# Side-chain preferences of an antibody Fv modelled against metallothionein

## The target and its site

Metallothioneins are small, cysteine-rich proteins that bind metal ions. The target sequence was: MATCDTCGNDYDKTFTINKAGETGTFDSFECAVHAMAPVCAHCGCRILGHGVEGGGEIYCCAHCARHSGQEGVADRA

The starting binder was an antibody Fv: VH: QVQLVQSGAEVKKPGASVKVSCKAFGYKGKALTIHWVRQAPGQGLEWVGWILMLTGQTRYAQKFQGRVTMTRDTSISTAYMELSRLRSDDTAVYYCARDHPFKGYGLDSWGQGTMVTVSS VL: DIQMTQSPSSVSASVGDRVTIACQASQYISNYLNWYQQRPGKAPQLLIYAADNLESGVPSRFSGSGSGTDFTLTINSLQPEDFATYYCQQGLNLLFTFGGGTKLEIK

Structure prediction before any mutation:
């Protein structure tokens, strides 16, 4: 039995996500997305896939990265 | 259900900085998105930015980029907004609010507001 | 950024009147449009979320409609407590923008 970090529900089938030193406990993947999915630095969308990185930021795609002036971005996954 | 309580009013001189706090109560989890929205006297609402409480990721409106810093302390469920190099046109009430992911990201809980006055 | 154009900027009306407030987005935002009510001296309060859903405790005389770029808030049979300023806000992405507001004044 654990408490979801997003909605506060107590649930016996929670799961945890460890991501870059941050840990969250959730009762659904929707709650996990809202809490831990990166947000594109350009367009503001939630990033569920690999994304691309440049200049210390994460972007949903190379187009968004270039629009923010980033060059040489990479899919690091 | 979620209550947001903000720090008290501030009077500042031009060129100074201000740091406003926003403490969340009545929320069992650790994962809120806290937005900051300001309102100059007699004016409309202006979005300043947000912070993801769990991860610390931030996003700022372009107008405030380079002058605003949002931070948090998850151990006390508190978000902070710091605005530097204050000008007289930064005089406003600064609200914190949380978005609700299941209500179209609607801001369904608002702090009481913190008046920041910038004057010589 | 997505610009939100709200009209009219002010409206004078009497108790019992029907009022319609429009909000237009510069880009498609699906139904990610929220409405807020702000009474003088108070924080804004969520009124309608996702275009047409009433927030808990909001009277049924309020309704929202629209999708895509054109949205409407309607107040049927105005009450004295409805004289306030109303804001729309787009929430499609986490780069929020507000409409300029509509001040609803008693005639």
């Amino acid at each position: 039995m654990a408490t979801c970090d997003t909605c506060g529900n107590d649930y016996d089938k929670t799961f945890t996500i460890n991501k870059a030193g941050e840990t969250g406990t959730f009762d659904s993947f929707e709650c996990a997305v809202h809490a831990m999915a990166p947000v594109c630095a350009h367009c503001g969308c939630r990033i569920l896939g690999h994304g691309v990185e440049g200049g210390g930021e994460i972007y949903c795609c190379a187009h968004c990265a270039r629009h923010s002036g980033q060059e040489g971005v990479a899919d690091r996954a | 259900q979620v209550q947001l309580v903000q720090s008290g009013a501030e009077v500042k001189k031009p060129g100074a900085s201000v740091k406003v706090s926003c403490k969340a109560f009545g929320y069992k989890g650790k994962a809120l998105t806290i937005h900051w929205v300001r309102q100059a006297p007699g004016q409309g609402l202006e979005w300043v930015g947000w912070i993801l409480m769990l991860t610390g990721q931030t996003r700022y409106a372009q107008k405030f980029q380079g002058r605003v810093t949002m931070t948090r302390d998850t151990s006390i469920s508190t978000a902070y907004m710091e605005l530097s190099r204050l000008r007289s046109d930064d005089t406003a009430v600064y609200y914190c609010a949380r978005d609700h992911p299941f209500k179209g990201y609607g801001l369904d809980s608002w702090g009481q507001g913190t008046m920041v006055t910038v004057s010589s | 950024d997505i610009q939100m154009t709200q009209s009219p900027s002010s409206v004078s009306a009497s108790v019992g009147d029907r009022v319609t407030i429009a909000c237009q987005a510069s880009q498609y935002i699906s139904n990610y449009l929220n409405w807020y009510q702000q009474r003088p001296g108070k924080a804004p309060q969520l009124l309608i979320y996702a275009a047409d859903n009433l927030e808990s405790g909001v009277p049924s005389r309020f309704s929202g409609s629209g999708s895509g770029t054109d949205f409407t808030l309607t107040i049927n049979s105005l009450q004295p407590e409805d004289f306030a300023t109303y804001y729309c806000q787009q929430g499609l992405n986490l780069l929020f923008t507000f409409g300029g507001g509509t001040k609803l004044e008693i005639k």

Binder residues are marked HC (heavy chain) or LC (light chain), and unmarked residues belong to the target. Numbering is sequential along each chain and follows no antibody scheme. All structures and outcomes were computed, and none was tested by experiment.

The site comprised an N-terminal segment from Thr3 to Asp10, a helix bearing Glu30, Cys31, His34, Ala35 and Met36, and the following loop from Ala37 to Arg46. In the starting model, CDR-H1 lay along the N-terminal segment, CDR-H3 met the helix, CDR-H2 spanned the helix end and the loop, and CDR-L3 reached Cys43 and Gly44. Each mutant was made from the running best, initially the starting design, and compared with it.

## CDR-H2 and CDR-H1 around the end of the helix

HC Q57L replaced a glutamine that rested against Val39 and hydrogen-bonded to its backbone. Predicted affinity fell, and the starting design was retained. The leucine could not be placed with confidence, so the cause remained uncertain, although its side chain cannot supply such a hydrogen bond.

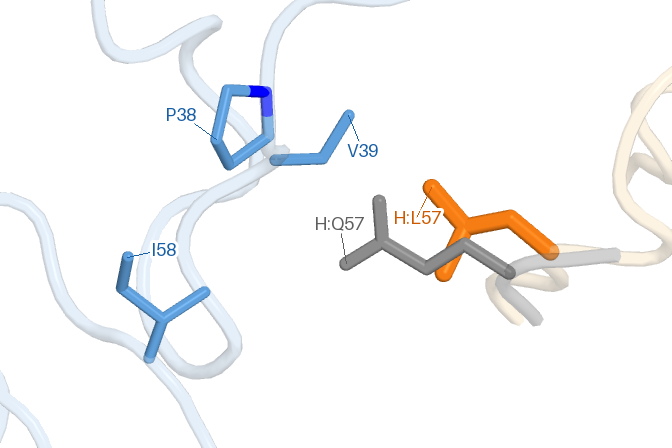
HC Q57L, with the old side chain in gray, the new one in orange, and target residues Pro38, Val39 and Ile58 in blue. Here and below, any dashes link polar atoms that lie close in one sampled model; only those that persist from model to model count as bonds in the text.

In HC L52S, serine took the place of a leucine that only grazed His34, Ala35 and Arg46. The modelled interface improved, and this mutant became the running best. The serine itself merely brushed Ala35, but its neighbors rearranged. HC Thr55 settled against Met36, while HC Arg59 formed a salt bridge with Glu57 and exchanged a hydrogen bond to the Ala41 backbone for one to that of Val39. HC Gln57 lost its hold on Val39. A smaller side chain probably allowed CDR-H2 to seat more comfortably.

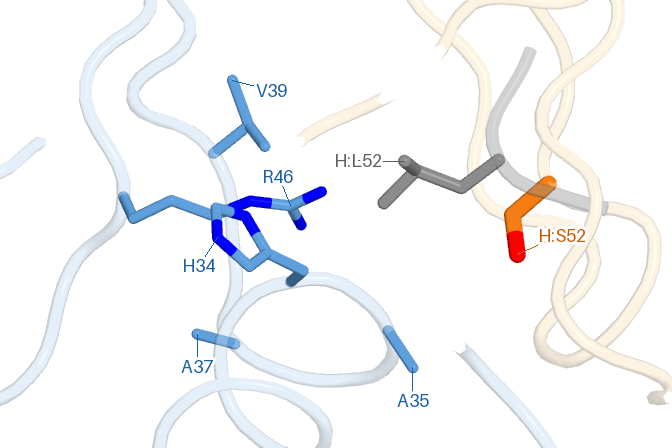
HC L52S beside target residues His34, Ala35, Val39 and Arg46.

HC A31L enlarged an alanine that lay against Asp5 and Ala35 and shared a main-chain hydrogen bond with Asp5. The substitution was computed to be strongly unfavorable and was discarded. The model gave no reliable position for the leucine, which may have been too bulky for the space between the N-terminal segment and the helix.

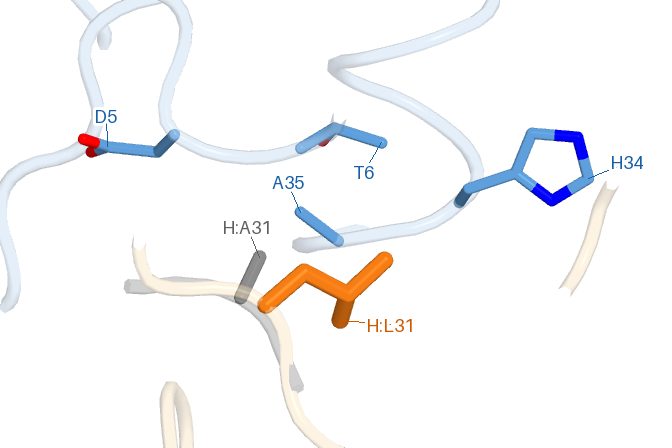
HC A31L with target residues Asp5, Thr6, His34 and Ala35.

## CDR-H3 and CDR-H1 at the N-terminal segment and His34

HC H100Y altered a CDR-H3 histidine that had no persistent contact with the target. Predicted affinity rose, and HC L52S/H100Y became the running best. The tyrosine made only glancing contact with Thr6 and Cys7. Elsewhere, HC Gln57 regained its hydrogen bond to the Val39 backbone, while HC Tyr27 lost those to the backbone of Asp5 and Thr6. These mixed changes did not clearly explain the gain.

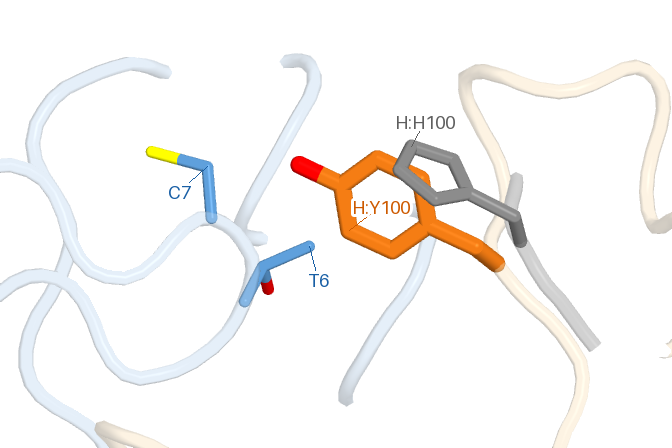
HC H100Y near target residues Thr6 and Cys7.

The lysine replaced in HC K28Y lay across Thr3 and Gly8, hydrogen-bonded to the Gly8 backbone and formed a salt bridge with Asp10. With tyrosine there, the modelled interface deteriorated, so lysine was kept. Only packing against Gly8 survived, suggesting that a neutral ring could not stand in for a flexible chain ending in a positive charge.

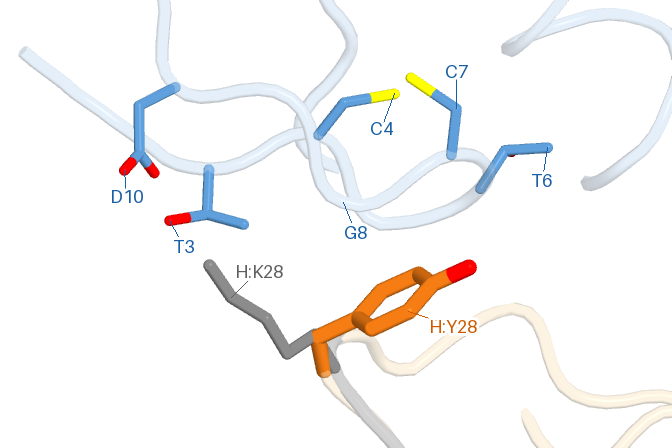
HC K28Y with target residues Thr3, Gly8 and Asp10.

HC P101L exchanged a CDR-H3 proline that sat against His34. Predicted affinity fell sharply, leaving the running best unchanged. The leucine contacted Thr6 and Cys7 instead, and neighboring HC Phe102 also lost His34. Farther away, HC Thr55 parted from Met36 and the salt bridge between HC Arg59 and Glu57 disappeared. Proline restricts the backbone and may have held the loop in a shape suited to the helix.

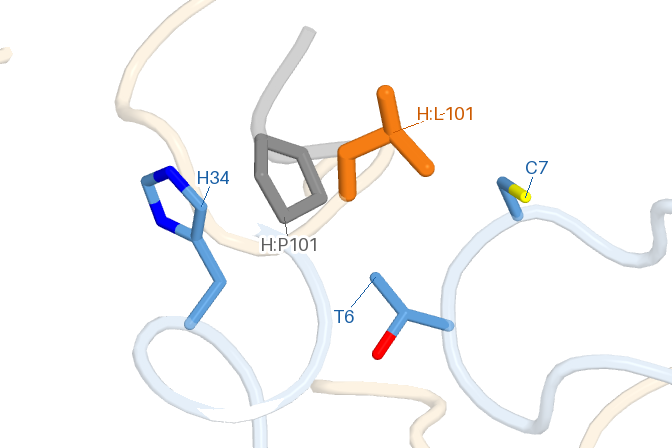
HC P101L among target residues Thr6, Cys7 and His34.

HC P101V put a smaller, branched residue in place of the same proline at His34. This too was computed to be strongly unfavorable and was set aside. Valine preserved the His34 contact, yet HC Phe102 again lost its own, and framework residue HC Arg72 lost a salt bridge with Glu22. Both mutants thus suggested that the proline served partly to position its aromatic neighbor.

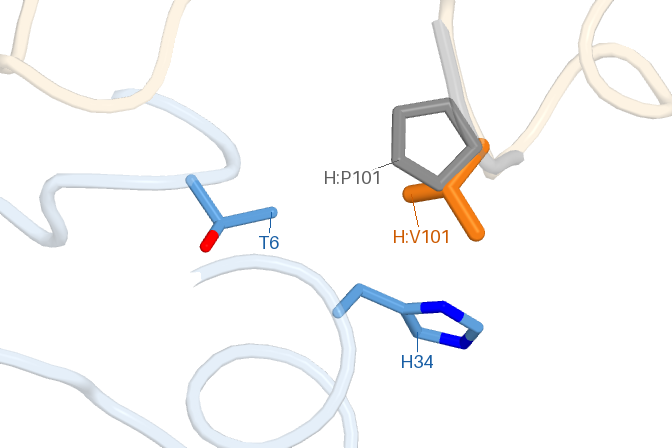
HC P101V beside target residues Thr6 and His34.

## CDR-L3 at the Cys43 loop

LC L95K introduced a charge where leucine had rested on Cys43 and Gly44. The modelled interface deteriorated, and the substitution was not carried forward. Lysine kept that packing and added a hydrogen bond to the His42 backbone. However, LC Leu94 lost contact with Arg46, HC Thr55 with Met36, and HC Gln57 with the Val39 backbone. The new bond apparently did not repay these losses or the cost of drawing a charge away from water.

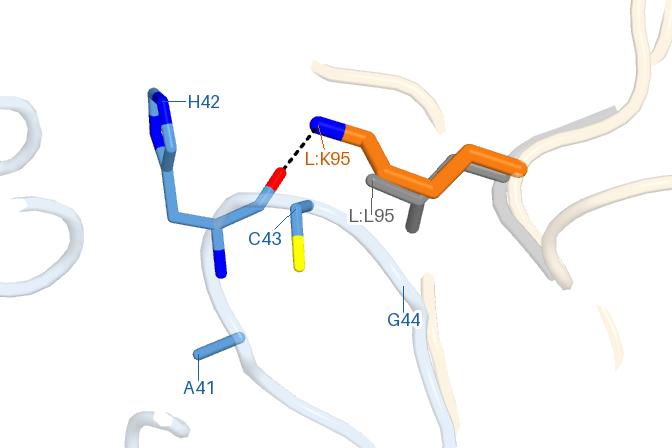
LC L95K with target residues Ala41, His42, Cys43 and Gly44.

LC N93S shortened an asparagine that hydrogen-bonded to the Cys43 backbone and lay against Cys43 and Gly44. The change was computed to be favorable and joined HC L52S/H100Y in the running best. Serine retained the hydrogen bond without the packing, and HC Gln57 lost its bond to Val39. A compact polar group may have fitted the loop more easily, but the contacts alone did not account for the improvement.

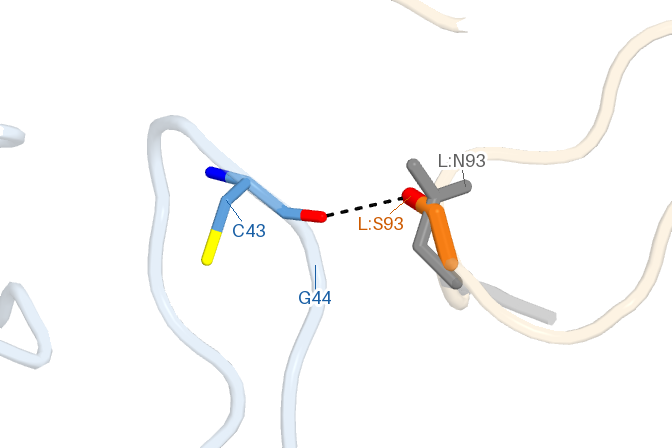
LC N93S next to target residues Cys43 and Gly44.

## CDR-H3 and CDR-H2 at the helix and Val39

HC F102D substituted aspartate for a phenylalanine that covered Glu30, Cys31 and His34. Predicted affinity fell steeply, and the mutant was rejected. The aspartate lost this packing and sat near the like charge of Glu30. HC Asp99 gained a hydrogen bond to His34, but HC Lys30 lost one to Asp5, HC Ala31 left Ala35, and HC Arg72 separated from Glu22. Removal of the ring was the likely cause, compounded by repulsion.

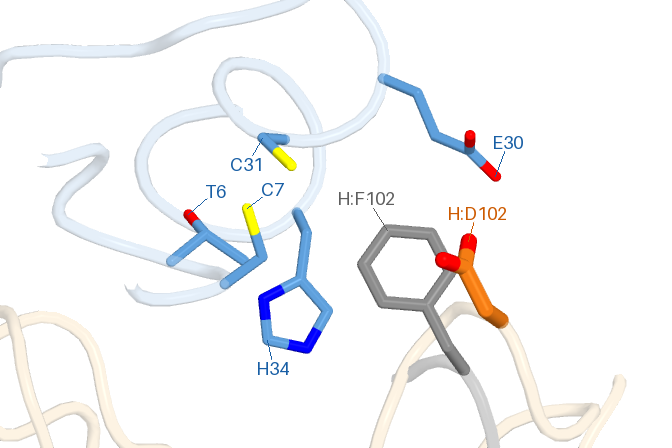
HC F102D with target residues Glu30, Cys31 and His34.

HC S52M lengthened the serine that lightly touched Ala35. The result was computed to be unfavorable, so serine stayed. Methionine packed against Ala35 and HC Gln57 recovered its bond to the Val39 backbone, but HC Arg59 no longer rested on Val39. Since both leucine and methionine ranked below serine, this position seemed to benefit more from leaving room than from direct contact.

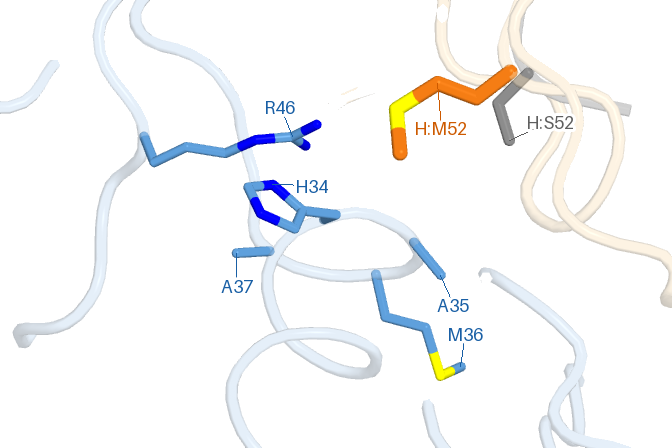
HC S52M beside target residues His34, Ala35, Met36 and Arg46.

HC W50L reduced a tryptophan that leaned on Val39. Predicted affinity fell, and the running best stood. Leucine made no lasting contact with the target, although HC Gln57 now met Pro38 and Val39 and hydrogen-bonded to the Val39 backbone. The large indole probably provided a hydrophobic reach that leucine lacked and the glutamine could not replace.

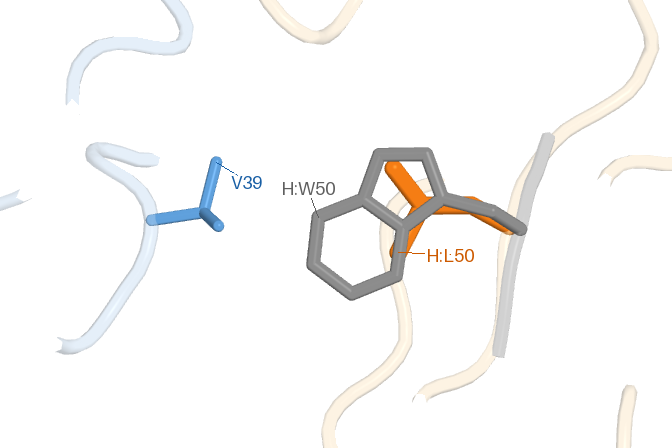
HC W50L and target residue Val39.

HC F102R placed a positive charge where phenylalanine contacted Glu30, Cys31 and His34. The modelled interface deteriorated markedly, and phenylalanine was retained. Arginine left the helix to lie against Cys7 and form a salt bridge with Asp27. HC Tyr27 regained its bonds to Asp5 and Thr6, and HC Tyr105 reached Arg46, but HC Lys30, HC Ala31 and HC Arg72 suffered the same losses as with aspartate. That both charges fared poorly pointed to a need for uncharged, probably aromatic, packing on the helix.

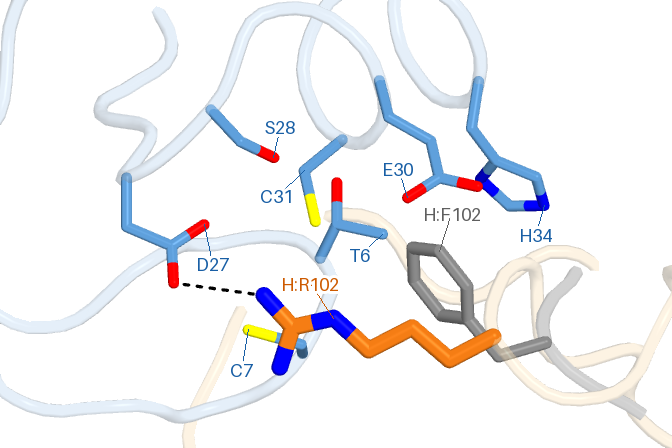
HC F102R among target residues Cys7, Asp27, Glu30, Cys31 and His34.

## CDR-H1 and CDR-L3 on the flanks of the site

HC G29R added a long side chain to a glycine that skimmed Thr3, Cys4 and Asp5. Predicted affinity was essentially unchanged, and the running best kept its glycine. Arginine lay against Thr6 and Cys7, and HC Phe102 also reached Cys7, while HC Lys30 lost hydrogen bonds to Asp5 and the Thr23 backbone. The gains and losses appeared to cancel.

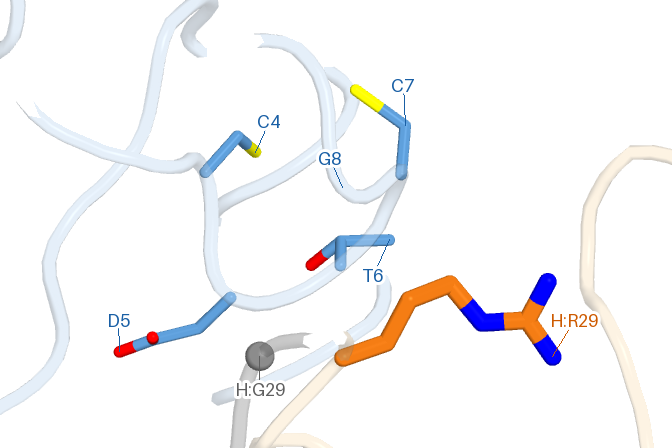
HC G29R with target residues Cys4, Asp5, Thr6 and Cys7.

LC L94I swapped in the isomer of a leucine that contacted Val39 and Arg46 and shared a main-chain hydrogen bond with Gly44. A large fall in predicted affinity followed, and leucine was kept. The isoleucine's placement was too uncertain to interpret. Branching closer to the backbone might have disturbed both the packing and the hydrogen bond.

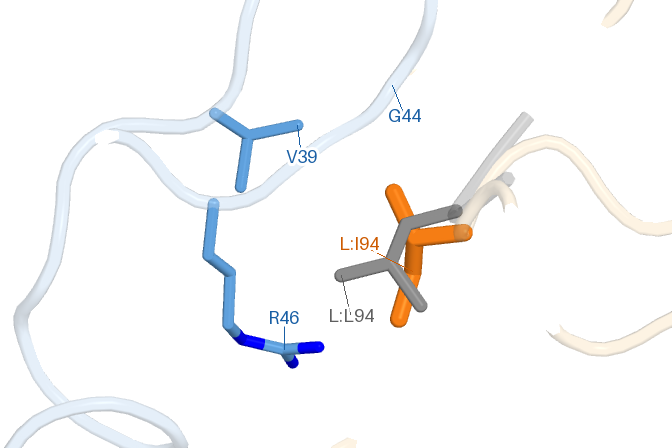
LC L94I beside target residues Val39, Gly44 and Arg46.

## The interface as a whole

The best design combined HC L52S/H100Y with LC N93S, and its confidently modelled interface ranked far above that of the starting design. Its sequence was: VH: QVQLVQSGAEVKKPGASVKVSCKAFGYKGKALTIHWVRQAPGQGLEWVGWISMLTGQTRYAQKFQGRVTMTRDTSISTAYMELSRLRSDDTAVYYCARDYPFKGYGLDSWGQGTMVTVSS VL: DIQMTQSPSSVSASVGDRVTIACQASQYISNYLNWYQQRPGKAPQLLIYAADNLESGVPSRFSGSGSGTDFTLTINSLQPEDFATYYCQQGLSLLFTFGGGTKLEIK

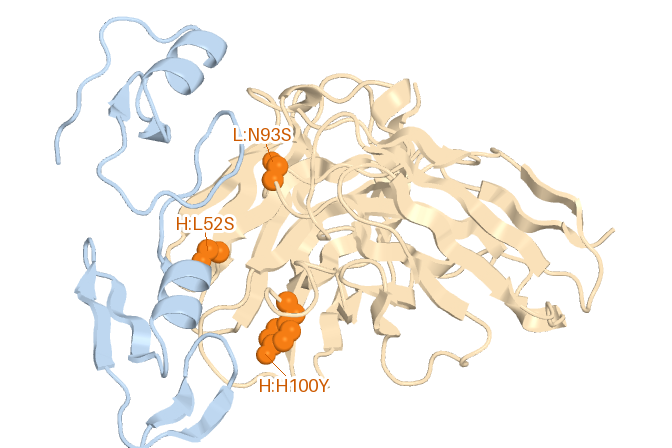
The whole final complex, with the target in pale blue, the binder in pale orange, and the side chains of HC L52S/H100Y and LC N93S as orange spheres.

The predictions favored a binder that engaged the helix and both of its flanks. On the helix, they called for a rigid HC Pro101 and an aromatic HC Phe102. HC Tyr105 at His34 and HC Leu54 and HC Thr55 at Met36 completed that surface, though these were never varied. The N-terminal segment was best met by a positive HC Lys28 at Asp10 and a small HC Ala31 between Asp5 and Ala35. The loop was best served by a large aromatic HC Trp50 at Val39, hydrophobic LC Leu94 and LC Leu95, and a short hydrogen-bonding LC Ser93 at the Cys43 backbone. Around these, the models preferred a small HC Ser52, a polar HC Gln57, and tyrosine over histidine at HC position 100.

The predictions disfavored bulk at HC positions 31 and 52, charge at HC position 102 or LC position 95, loss of the HC Lys28 charge, replacement of HC Pro101, and even isoleucine for LC Leu94. A new hydrogen bond or salt bridge did not ensure higher predicted affinity when established packing was lost along with it.